A binder for this site on the GYD domain-containing protein has to cover a greasy patch of methionine and phenylalanine on a helix while accommodating the charged residues around it. Beside the helix runs a strand whose exposed backbone offers hydrogen bonds, so hydrophobic and polar chemistry must be matched within a small area.

The target sequence is: MIFVTLMLPRGKGVSAVKYLKELKAPKGIKIRDIFFAFGKYDTMIIFEAPDERTAMNFVMETGFATEYIMETMIVIPAEEITGKPK

The starting binder, a nanobody, is: ELQLVESGGGLVQAGGSLTVSCAASGFTSRINIMGWSRQAPGKERELVAMITSDGRIKYADTVEGRFTISRDNAKNTLYLQMNSLKPEDTAMYYCVAFVLLSRGRHHRAEPYWGQGTQVTVSG

Backbone model:
């Protein structure tokens, strides 16, 4: 399953840049991409997990350490719906 | 609204022990993770310990073997038992809670924290 997490800074925890730079992905988590953004959310993580429980354990531990608001959703690659890559 | 109030801080001699507490009130049923962070003057805030709703516990390497996190669900109270205290443990200790709100497959998680309790280790 593929997930997208958006991160919004809230507290005084470790910054998303510092935390993710040193991150070793936990068992079951495959990081696809990390984007640092110039907006309301300053970070986007695209990752794979076998299920929502595994995904949310990773997200909750990351958010707890950084004190960020974490918005997480499951996504489906567009080609699985359309049948053609762009 | 979720409120967190720390207590039990104070002055203790090196090698001593101290327990700090965090009373949670209000919207406590949505708490997924609770734990402790600390900040010494001029230093970055660091994670000390956490406990999840399913009972998983993690400690920072700097405190593992010396500190014990526990939770009394009947009292909505989180504890940090600190043993073998060192001057380096001197900091403001903050109770932190991470709340999970879900609508179907969309998950919003956000932090709450208290005002902190000071722990000072002398000697």
């Amino acid at each position: 399953m593929i997930f997208v997490t958006l991160m919004l800074p809230r507290g005084k925890g470790v910054s998303a840049v510092k935390y993710l730079k040193e991150l070793k992905a936990p068992k079951g988590i495959k990081i696809r991409d990390i984007f640092f953004a110039f907006g309301k959310y300053d970070t986007m993580i695209i990752f794979e997990a076998p299920d929502e429980r595994t995904a949310m354990n990773f997200v909750m531990e990351t958010g707890f350490a950084t004190e960020y608001i974490m918005e997480t959703m499951i996504v489906i690659p567009a080609e699985e719906i359309t049948g053609k890559p762009k | 609204e979720l409120q967190l109030v720390e207590s039990g801080g104070g002055l203790v001699q090196a090698g001593g022990s101290l327990t700090v507490s965090c009373a949670a009130s209000g919207f406590t049923s949505r708490i997924n993770i609770m734990g402790w962070s600390r900040q010494a003057p001029g230093k970055e805030r660091e994670l000390v310990a956490m406990i999840t709703s399913d009972g998983r516990i993690k400690y920072a390497d700097t405190v593992e073997g010396r500190f014990t996190i526990s939770r009394d669900n009947a009292k909505n109270t989180l504890y940090l038992q600190m043993n073998s205290l060192k001057p380096e443990d001197t900091a403001m200790y903050y109770c932190v809670a991470f709340v999970l709100l879900s609508r179907g497959r969309h998950h919003r998680a956000e932090p709450y924290w208290g005002q902190g309790t000071q722990v000072t280790v002398s000697g």

Residues are numbered sequentially along each chain, not by an antibody scheme. Every structure, gain, loss and neutral result described here is computed rather than measured.

In the starting complex, the binder's Ile33, Leu47, Met50, Val96, Phe98 and Leu100 cover the patch formed by target Met60 and Phe64. Binder His107 and Ala109, in the CDR3 loop, pair their backbones with target Thr72 and Met70, and salt bridges lie around the rim. Each mutant is made from, and compared with, the best binder so far, called the parent sequence.

The first mutant, p.Ile31Tyr, is predicted to bind the target better. Ile31, in the binder's CDR1, has no steady contact, whereas tyrosine lies against target Met60. The longer aromatic side chain probably extends coverage of the patch, although binder Arg105 loses touch with target Ile74. This mutant becomes the parent sequence.

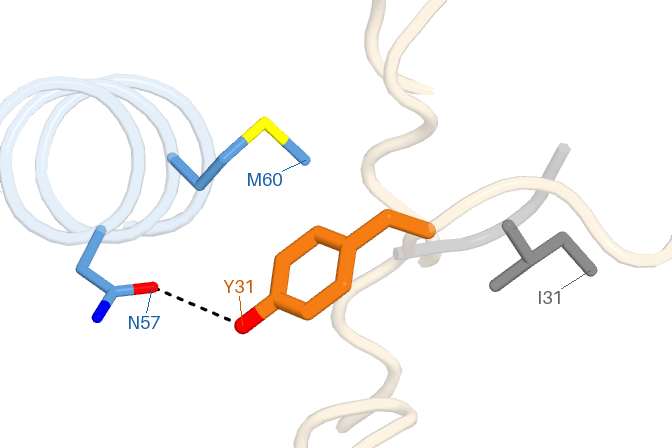
The p.Ile31Tyr site, with the old binder laid onto the new pose, shows the old side chain in gray, the new in orange, and target Asn57 and Met60 in blue. These views use one predicted model apiece and draw its polar contacts as dashes; the text follows the consensus of the predictions, so the two can differ.

The predicted effect of p.Leu100Phe on binding is a large reduction. Leu100, in the binder's CDR3, rests on target Met60, but with phenylalanine the binder cannot be placed reliably. The rigid ring may be too bulky, though there are no trustworthy contacts to confirm this. Leucine stays.

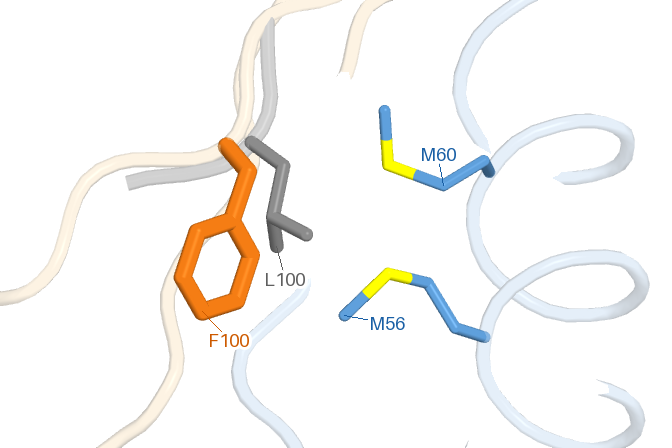
The p.Leu100Phe change is shown with target Met56 and Met60.

Grafting p.Asp54Arg, p.Leu100Asp and p.His107Asp onto the parent sequence loosens its modelled grip. Binder position 54, previously out of contact, now puts a positive charge near target Arg53, while Asp100 sets a carboxylate against the target's nonpolar Met60. Binder Asp107 keeps the backbone pairing but loses histidine's hydrogen bond to target Glu52 and its packing with Met56. Any of these could contribute, and none is kept.

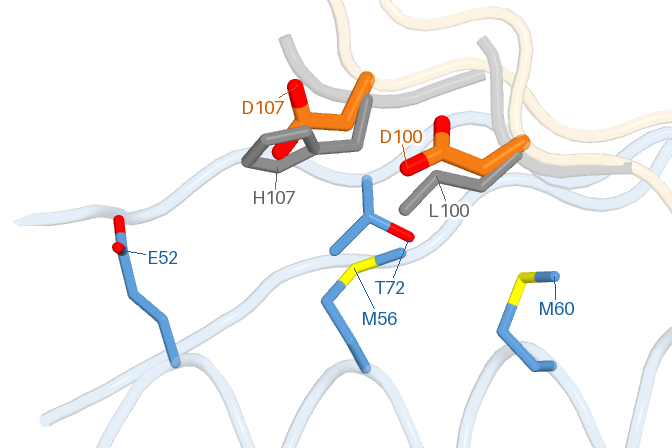
The p.His107Asp and p.Leu100Asp changes appear with target Glu52, Met56, Met60 and Thr72.

The binding prediction for p.Lys58Asn is essentially no change. Lys58, in the binder's CDR2, forms a salt bridge with target Glu61, and asparagine makes no lasting contact. Binder Arg56 also pairs with that glutamate in the parent sequence, which may make the lysine dispensable here. The change is not adopted.

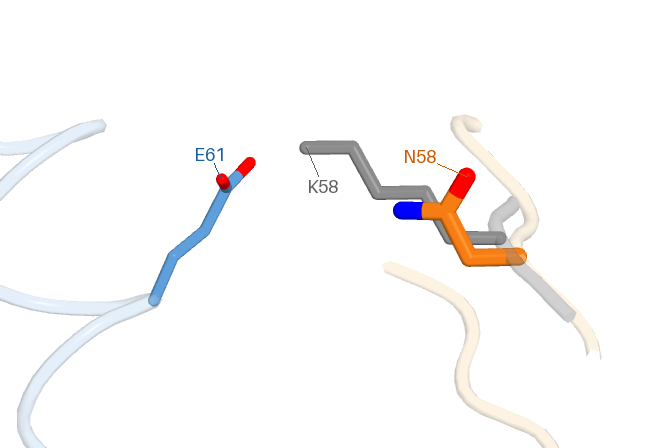
The p.Lys58Asn change is shown with target Glu61.

The combination of p.Gly35Pro, p.Ala109Val and p.Pro111Ala is computed to be highly unfavorable for binding. No dependable complex emerges, so only the old contacts offer clues. Binder Gly35 grazes target Phe64, Ala109 pairs with the target strand, and Pro111 nestles among target Arg10, Glu67, Tyr68 and Ile69. Adding one proline and removing another could disturb the backbone as well as the packing. All three changes are dropped.

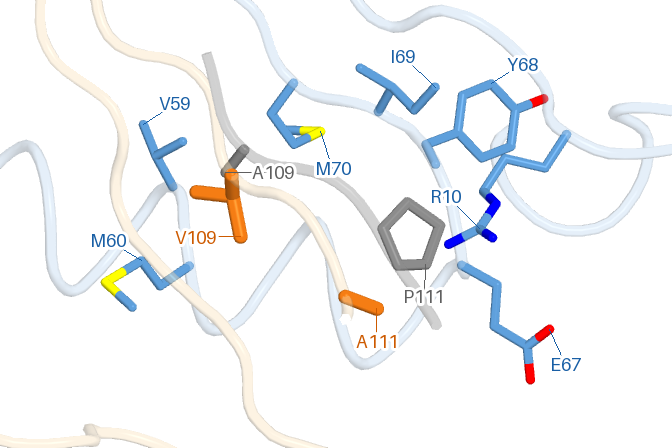
The p.Ala109Val and p.Pro111Ala changes appear with target residues including Arg10, Met60 and Glu67 through Met70.

Incorporating p.Tyr31Asn, p.Arg56Ser and p.Phe98Gln is expected to boost affinity. Like the phenylalanine it replaces, binder Gln98 lies against target Met60, Gly63 and Phe64, but it trades contact with Met70 for a hydrogen bond to the backbone of target Tyr68. Binder Asn31 only brushes target Met60, and Ser56 gives up the salt bridge to target Glu61, against which binder Met50 now packs. The new hydrogen bond is a plausible benefit, but the three effects cannot be separated. All pass into the parent sequence.

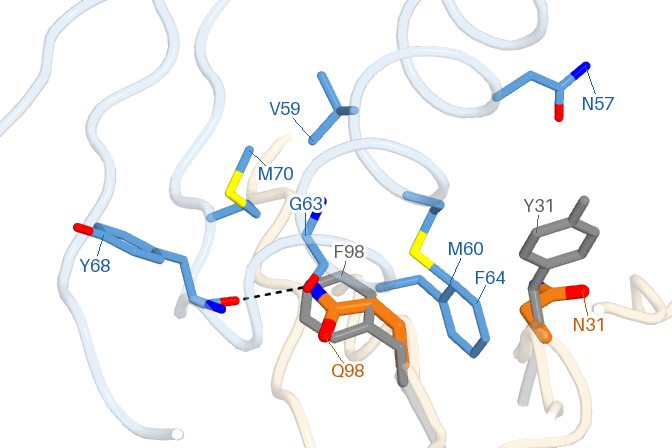
The p.Phe98Gln and p.Tyr31Asn changes appear with target residues including Met60, Gly63, Phe64 and Tyr68.

The mutant carrying p.Asn31Tyr and p.Ala97Leu is predicted to bind better. The binder's restored Tyr31 covers target Met60 with its ring and also hydrogen-bonds to Asn57. Binder Leu97 has no steady contact where alanine skimmed target Phe64, while framework residues Arg45 and Leu47 gain contacts with target Gly13 and Val14. A benefit from tyrosine agrees with the first mutant, though leucine may help indirectly. Both changes are carried forward.

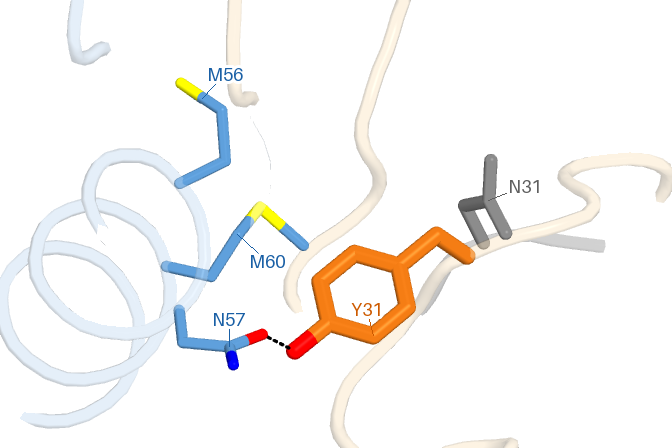
The p.Asn31Tyr change is shown with target Met56, Asn57 and Met60.

Judged against this parent sequence, the computed effect of p.Gln98Lys is a large reduction in binding. Lysine hydrogen-bonds to the target backbone at Val59, Met60 and Thr62, but abandons the bond to Tyr68, and the framework loses contacts with target Lys12, Gly13 and Val14. The added bonds probably fail to repay the cost of stripping water from a charge beside the hydrophobic patch. Glutamine stays.

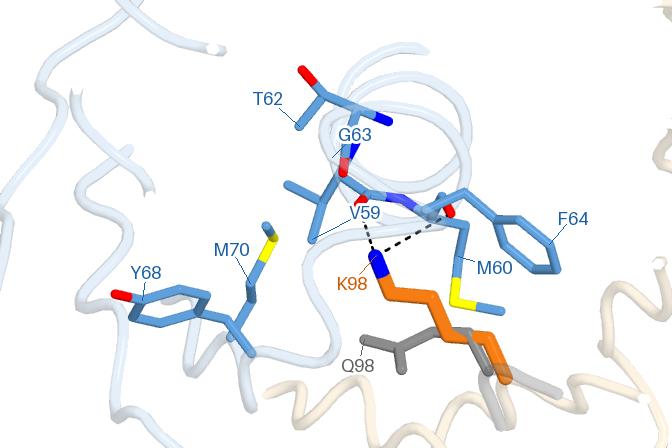
The p.Gln98Lys change appears with target residues including Val59, Met60, Thr62 and Tyr68.

Grafting p.Val99Trp onto the parent sequence greatly loosens its predicted grip. Both side chains only graze target Met60, so the local contacts do not explain the result. Binder Leu47 loses target Val14 and Ala65, and binder Trp113 loses target Glu67, suggesting that extra bulk in CDR3 shifts how the nanobody sits. Valine is retained.

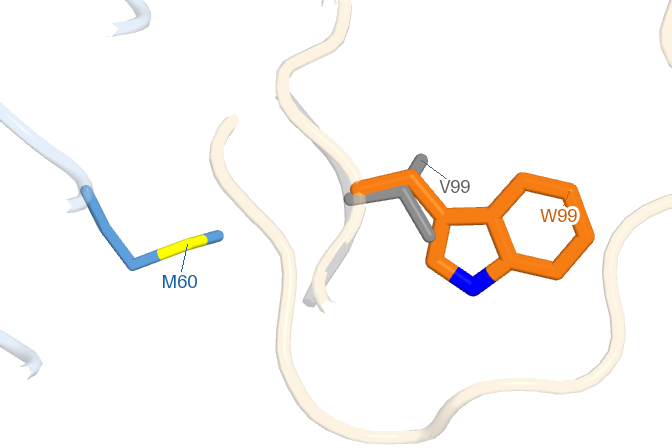
The p.Val99Trp change is shown with target Met60.

The binding prediction for p.Ile33His, p.Gln98Leu and p.His107Tyr together is a loss. Binder His33 stays on the patch but no longer reaches target Glu61. Leu98 preserves the binder's packing yet cannot hydrogen-bond to target Tyr68, while binder Tyr107 keeps histidine's interactions. Binder Tyr31 also slips off target Met60. Several missing contacts may add up, and the parent sequence stands.

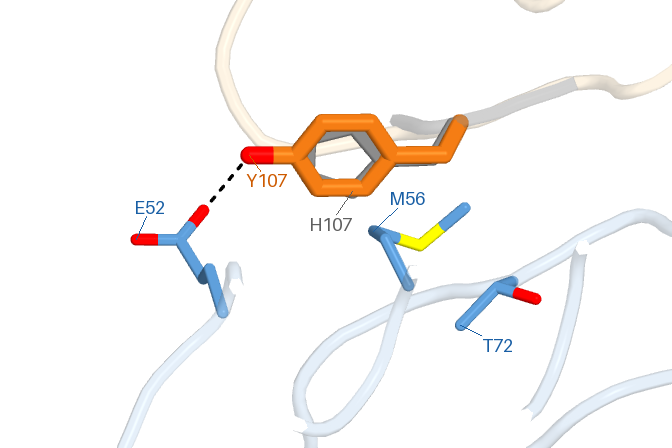
The p.His107Tyr change is shown with target Glu52, Met56 and Thr72.

The pair p.Asn32Thr and p.Leu100Asn is modelled as highly unfavorable for binding. Binder position 32 remains at the fringe of target Met60. Binder Leu100 now spans target Met56 and Met60 in the parent sequence, whereas asparagine reaches only Met60, and the binder's Tyr31 and His106 lose their hydrogen bonds. A polar amide seems a poor partner for two methionines, although threonine may share the blame. Neither change is kept.

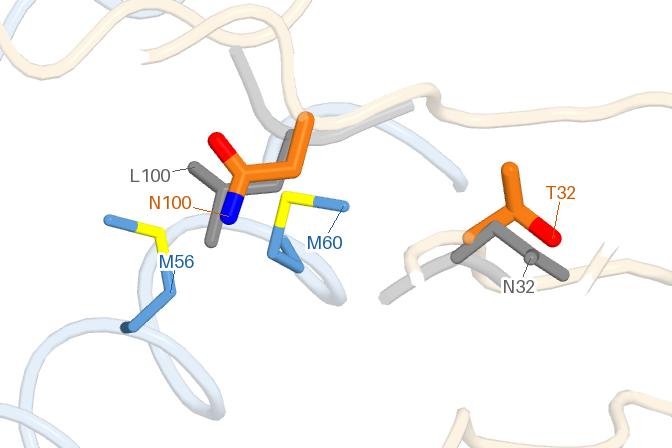
The p.Leu100Asn and p.Asn32Thr changes appear with target Met56 and Met60.

Incorporating p.Ile33Trp, p.Met50Tyr and p.Lys58Tyr is expected to reduce affinity. Binder Trp33 adds contact with target Asn57, and Tyr50 hydrogen-bonds to target Glu61 where methionine packed against it. However, binder Tyr58 forfeits the salt bridge to that glutamate, and framework contacts with target Gly13 and Val14 disappear. Three large rings may gain local contacts at the expense of overall fit. The mutant is set aside.

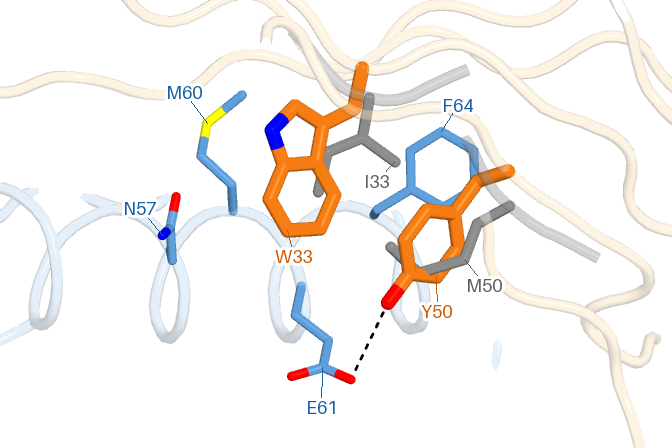
The p.Ile33Trp and p.Met50Tyr changes appear with target Asn57, Met60, Glu61 and Phe64.

The mutant with p.Tyr31Asn, p.Leu97Ala and p.Gln98Arg is predicted to bind far worse. The first two changes undo an earlier gain, removing the hydrogen bond to target Asn57 and most of tyrosine's contact with Met60. Binder Arg98 bonds to the target backbone at Thr62, Gly63 and Tyr68, but like lysine it brings a probably costly charge to the patch. The parent sequence is unchanged.

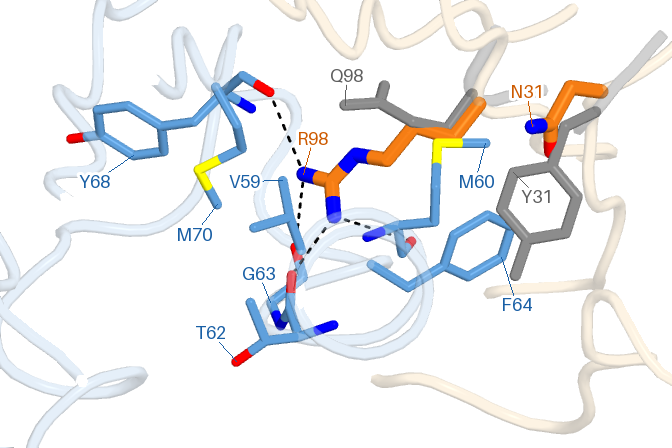
The p.Gln98Arg and p.Tyr31Asn changes appear with target residues including Met60, Thr62, Gly63 and Tyr68.

The computed effect of p.Asn32Leu, p.Lys58His and p.His106Asn on binding is a large reduction. Binder Leu32 remains as peripheral as asparagine, and His58 loses the salt bridge to target Glu61. Binder Asn106 exchanges a hydrogen bond to target Glu71 for a glancing contact with Thr72. Losing both glutamate contacts, along with some CDR3 packing against target Met56 and Met70, may explain the decline. None of the changes is retained.

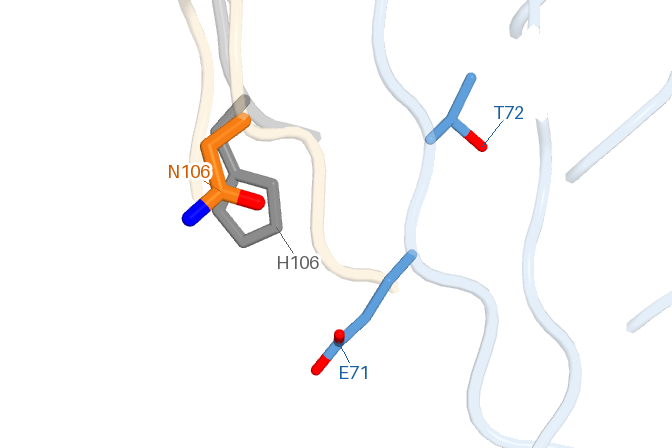
The p.His106Asn change is shown with target Glu71 and Thr72.

Grafting p.Val96Ile onto the parent sequence leaves its modelled grip about the same. At the base of the binder's CDR3, either residue packs against target Phe64 and Glu67. Both are branched and nonpolar, and the extra carbon apparently fits without adding much. Valine stays.

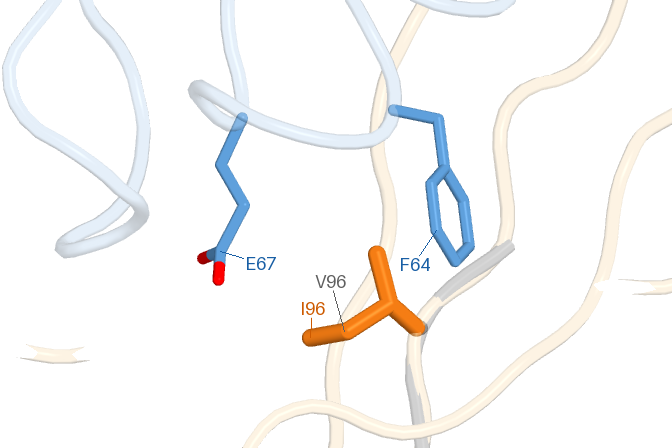
The p.Val96Ile change is shown with target Phe64 and Glu67.

The binding prediction for p.Ile33Trp, p.Gly35Lys and p.Lys58Asn is a large loss. Binder Trp33 touches the same residues as isoleucine. Where glycine scarcely met the target, Lys35 bonds to the backbone of target Phe64 and forms a salt bridge with Glu67. Meanwhile, the bridges from binder position 58 to target Glu61 and from binder Glu44 to target Lys18 vanish. A long charged chain in glycine's small space may unseat the binder. These changes are discarded.

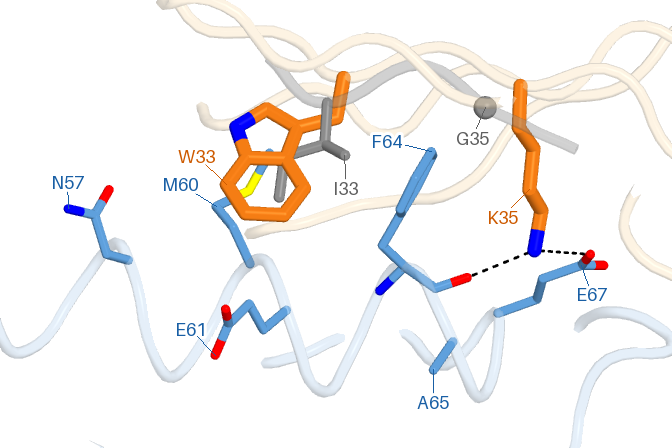
The p.Ile33Trp and p.Gly35Lys changes appear with target residues including Met60, Glu61, Phe64 and Glu67.

The pair p.Gln98Leu and p.His107Tyr is computed to be unfavorable for binding. These changes therefore do harm even without the histidine at binder position 33 that accompanied them before. Tyrosine preserves the contacts with target Glu52, Met56 and Thr72, while leucine again lacks the bond to target Tyr68. That missing bond is the likelier cause, though it is not isolated. Neither change is adopted.

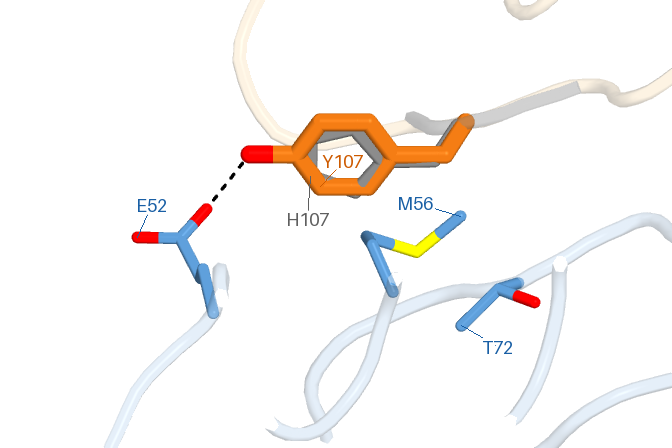
The p.His107Tyr change appears beside target Glu52, Met56 and Thr72.

Incorporating p.Tyr31Thr and p.Gln98Leu is expected to reduce affinity. The binder's short Thr31 loses the hydrogen bond to target Asn57 and hardly reaches Met60. Leucine covers the patch without bonding to target Tyr68, and binder Leu47 loses target Val14 and Ala65. Both changes plausibly contribute, and the parent sequence stands.

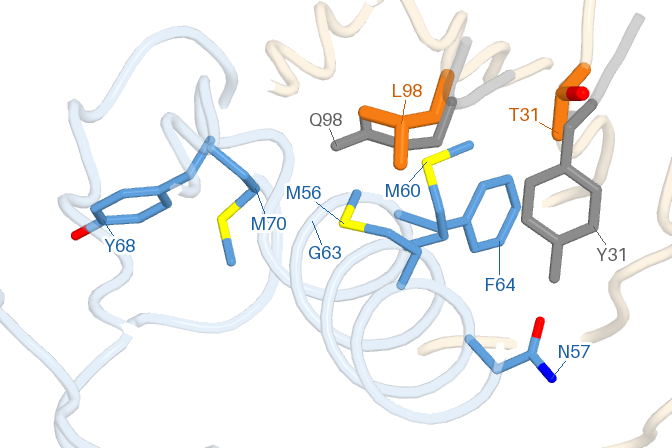
The p.Gln98Leu and p.Tyr31Thr changes appear with target residues including Asn57, Met60, Phe64 and Tyr68.

The mutant bearing p.Gln98Met and p.Arg105Gly is predicted to bind worse. Binder Met98 adds packing with target Met70 but loses the bond to Tyr68. Binder Gly105 gains a backbone hydrogen bond with target Ile74, which arginine only brushed. These gains apparently do not offset the losses, which include framework contacts with target Gly13 and Val14. The changes are not kept.

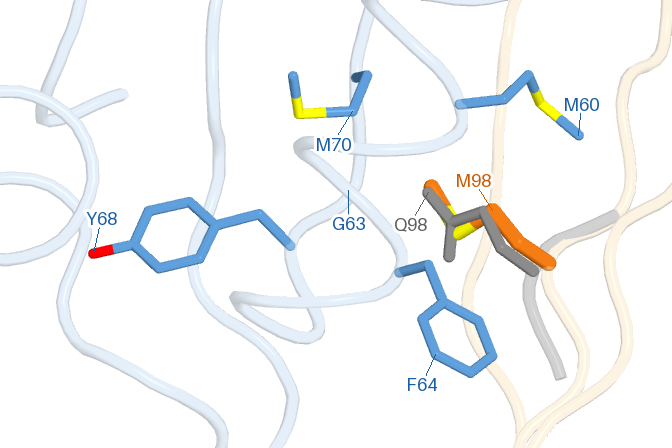
The p.Gln98Met change is shown with target Met60, Gly63, Phe64, Tyr68 and Met70.

The best design overall carries p.Ile31Tyr, p.Arg56Ser, p.Ala97Leu and p.Phe98Gln. It is predicted to bind far better than the starting nanobody, and its interface is modelled with confidence.

Its sequence is: ELQLVESGGGLVQAGGSLTVSCAASGFTSRYNIMGWSRQAPGKERELVAMITSDGSIKYADTVEGRFTISRDNAKNTLYLQMNSLKPEDTAMYYCVLQVLLSRGRHHRAEPYWGQGTQVTVSG

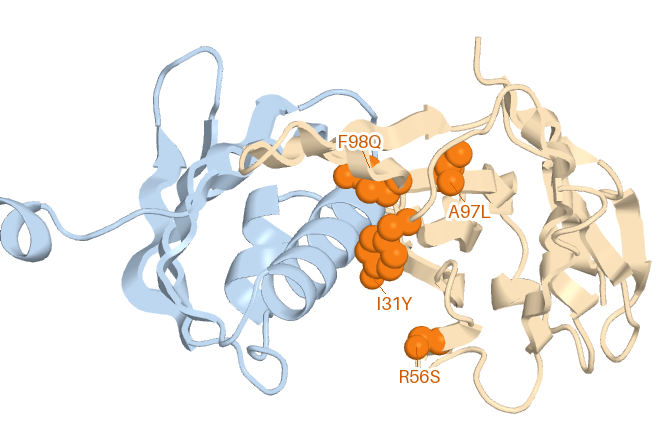
The whole final complex shows the target in pale blue and the binder in pale orange, with side chains that differ from the start as orange spheres.

The predictions favor a binder that covers target Met56, Met60 and Phe64 with moderately sized nonpolar side chains: Ile33, Leu47, Met50, Leu100, and valine or isoleucine at 96. They also favor two binder residues that combine packing with a hydrogen bond. Tyr31 reaches target Met60 and Asn57, while the neutral Gln98 lies on the patch and bonds to the backbone of target Tyr68. Every mutant that replaces this glutamine fares worse, although only lysine is examined alone.

Around this core, the favored design pairs the backbone at binder positions 107 and 109 with the target strand and seats Pro111 beside it. Binder Arg45, Lys58, His106, His107 and Arg108 meet the target's glutamates, while binder Glu44 pairs with target Lys18. On the binder, the predictions argue against positive charge at 98 and large aromatic rings at 99 or 100. Less directly, they disfavor polar residues at 100, replacement of Gly35, and removal of Lys58 once Arg56 is gone. Extra local contacts are no guarantee of a predicted gain, particularly when the framework loses its own hold on the target.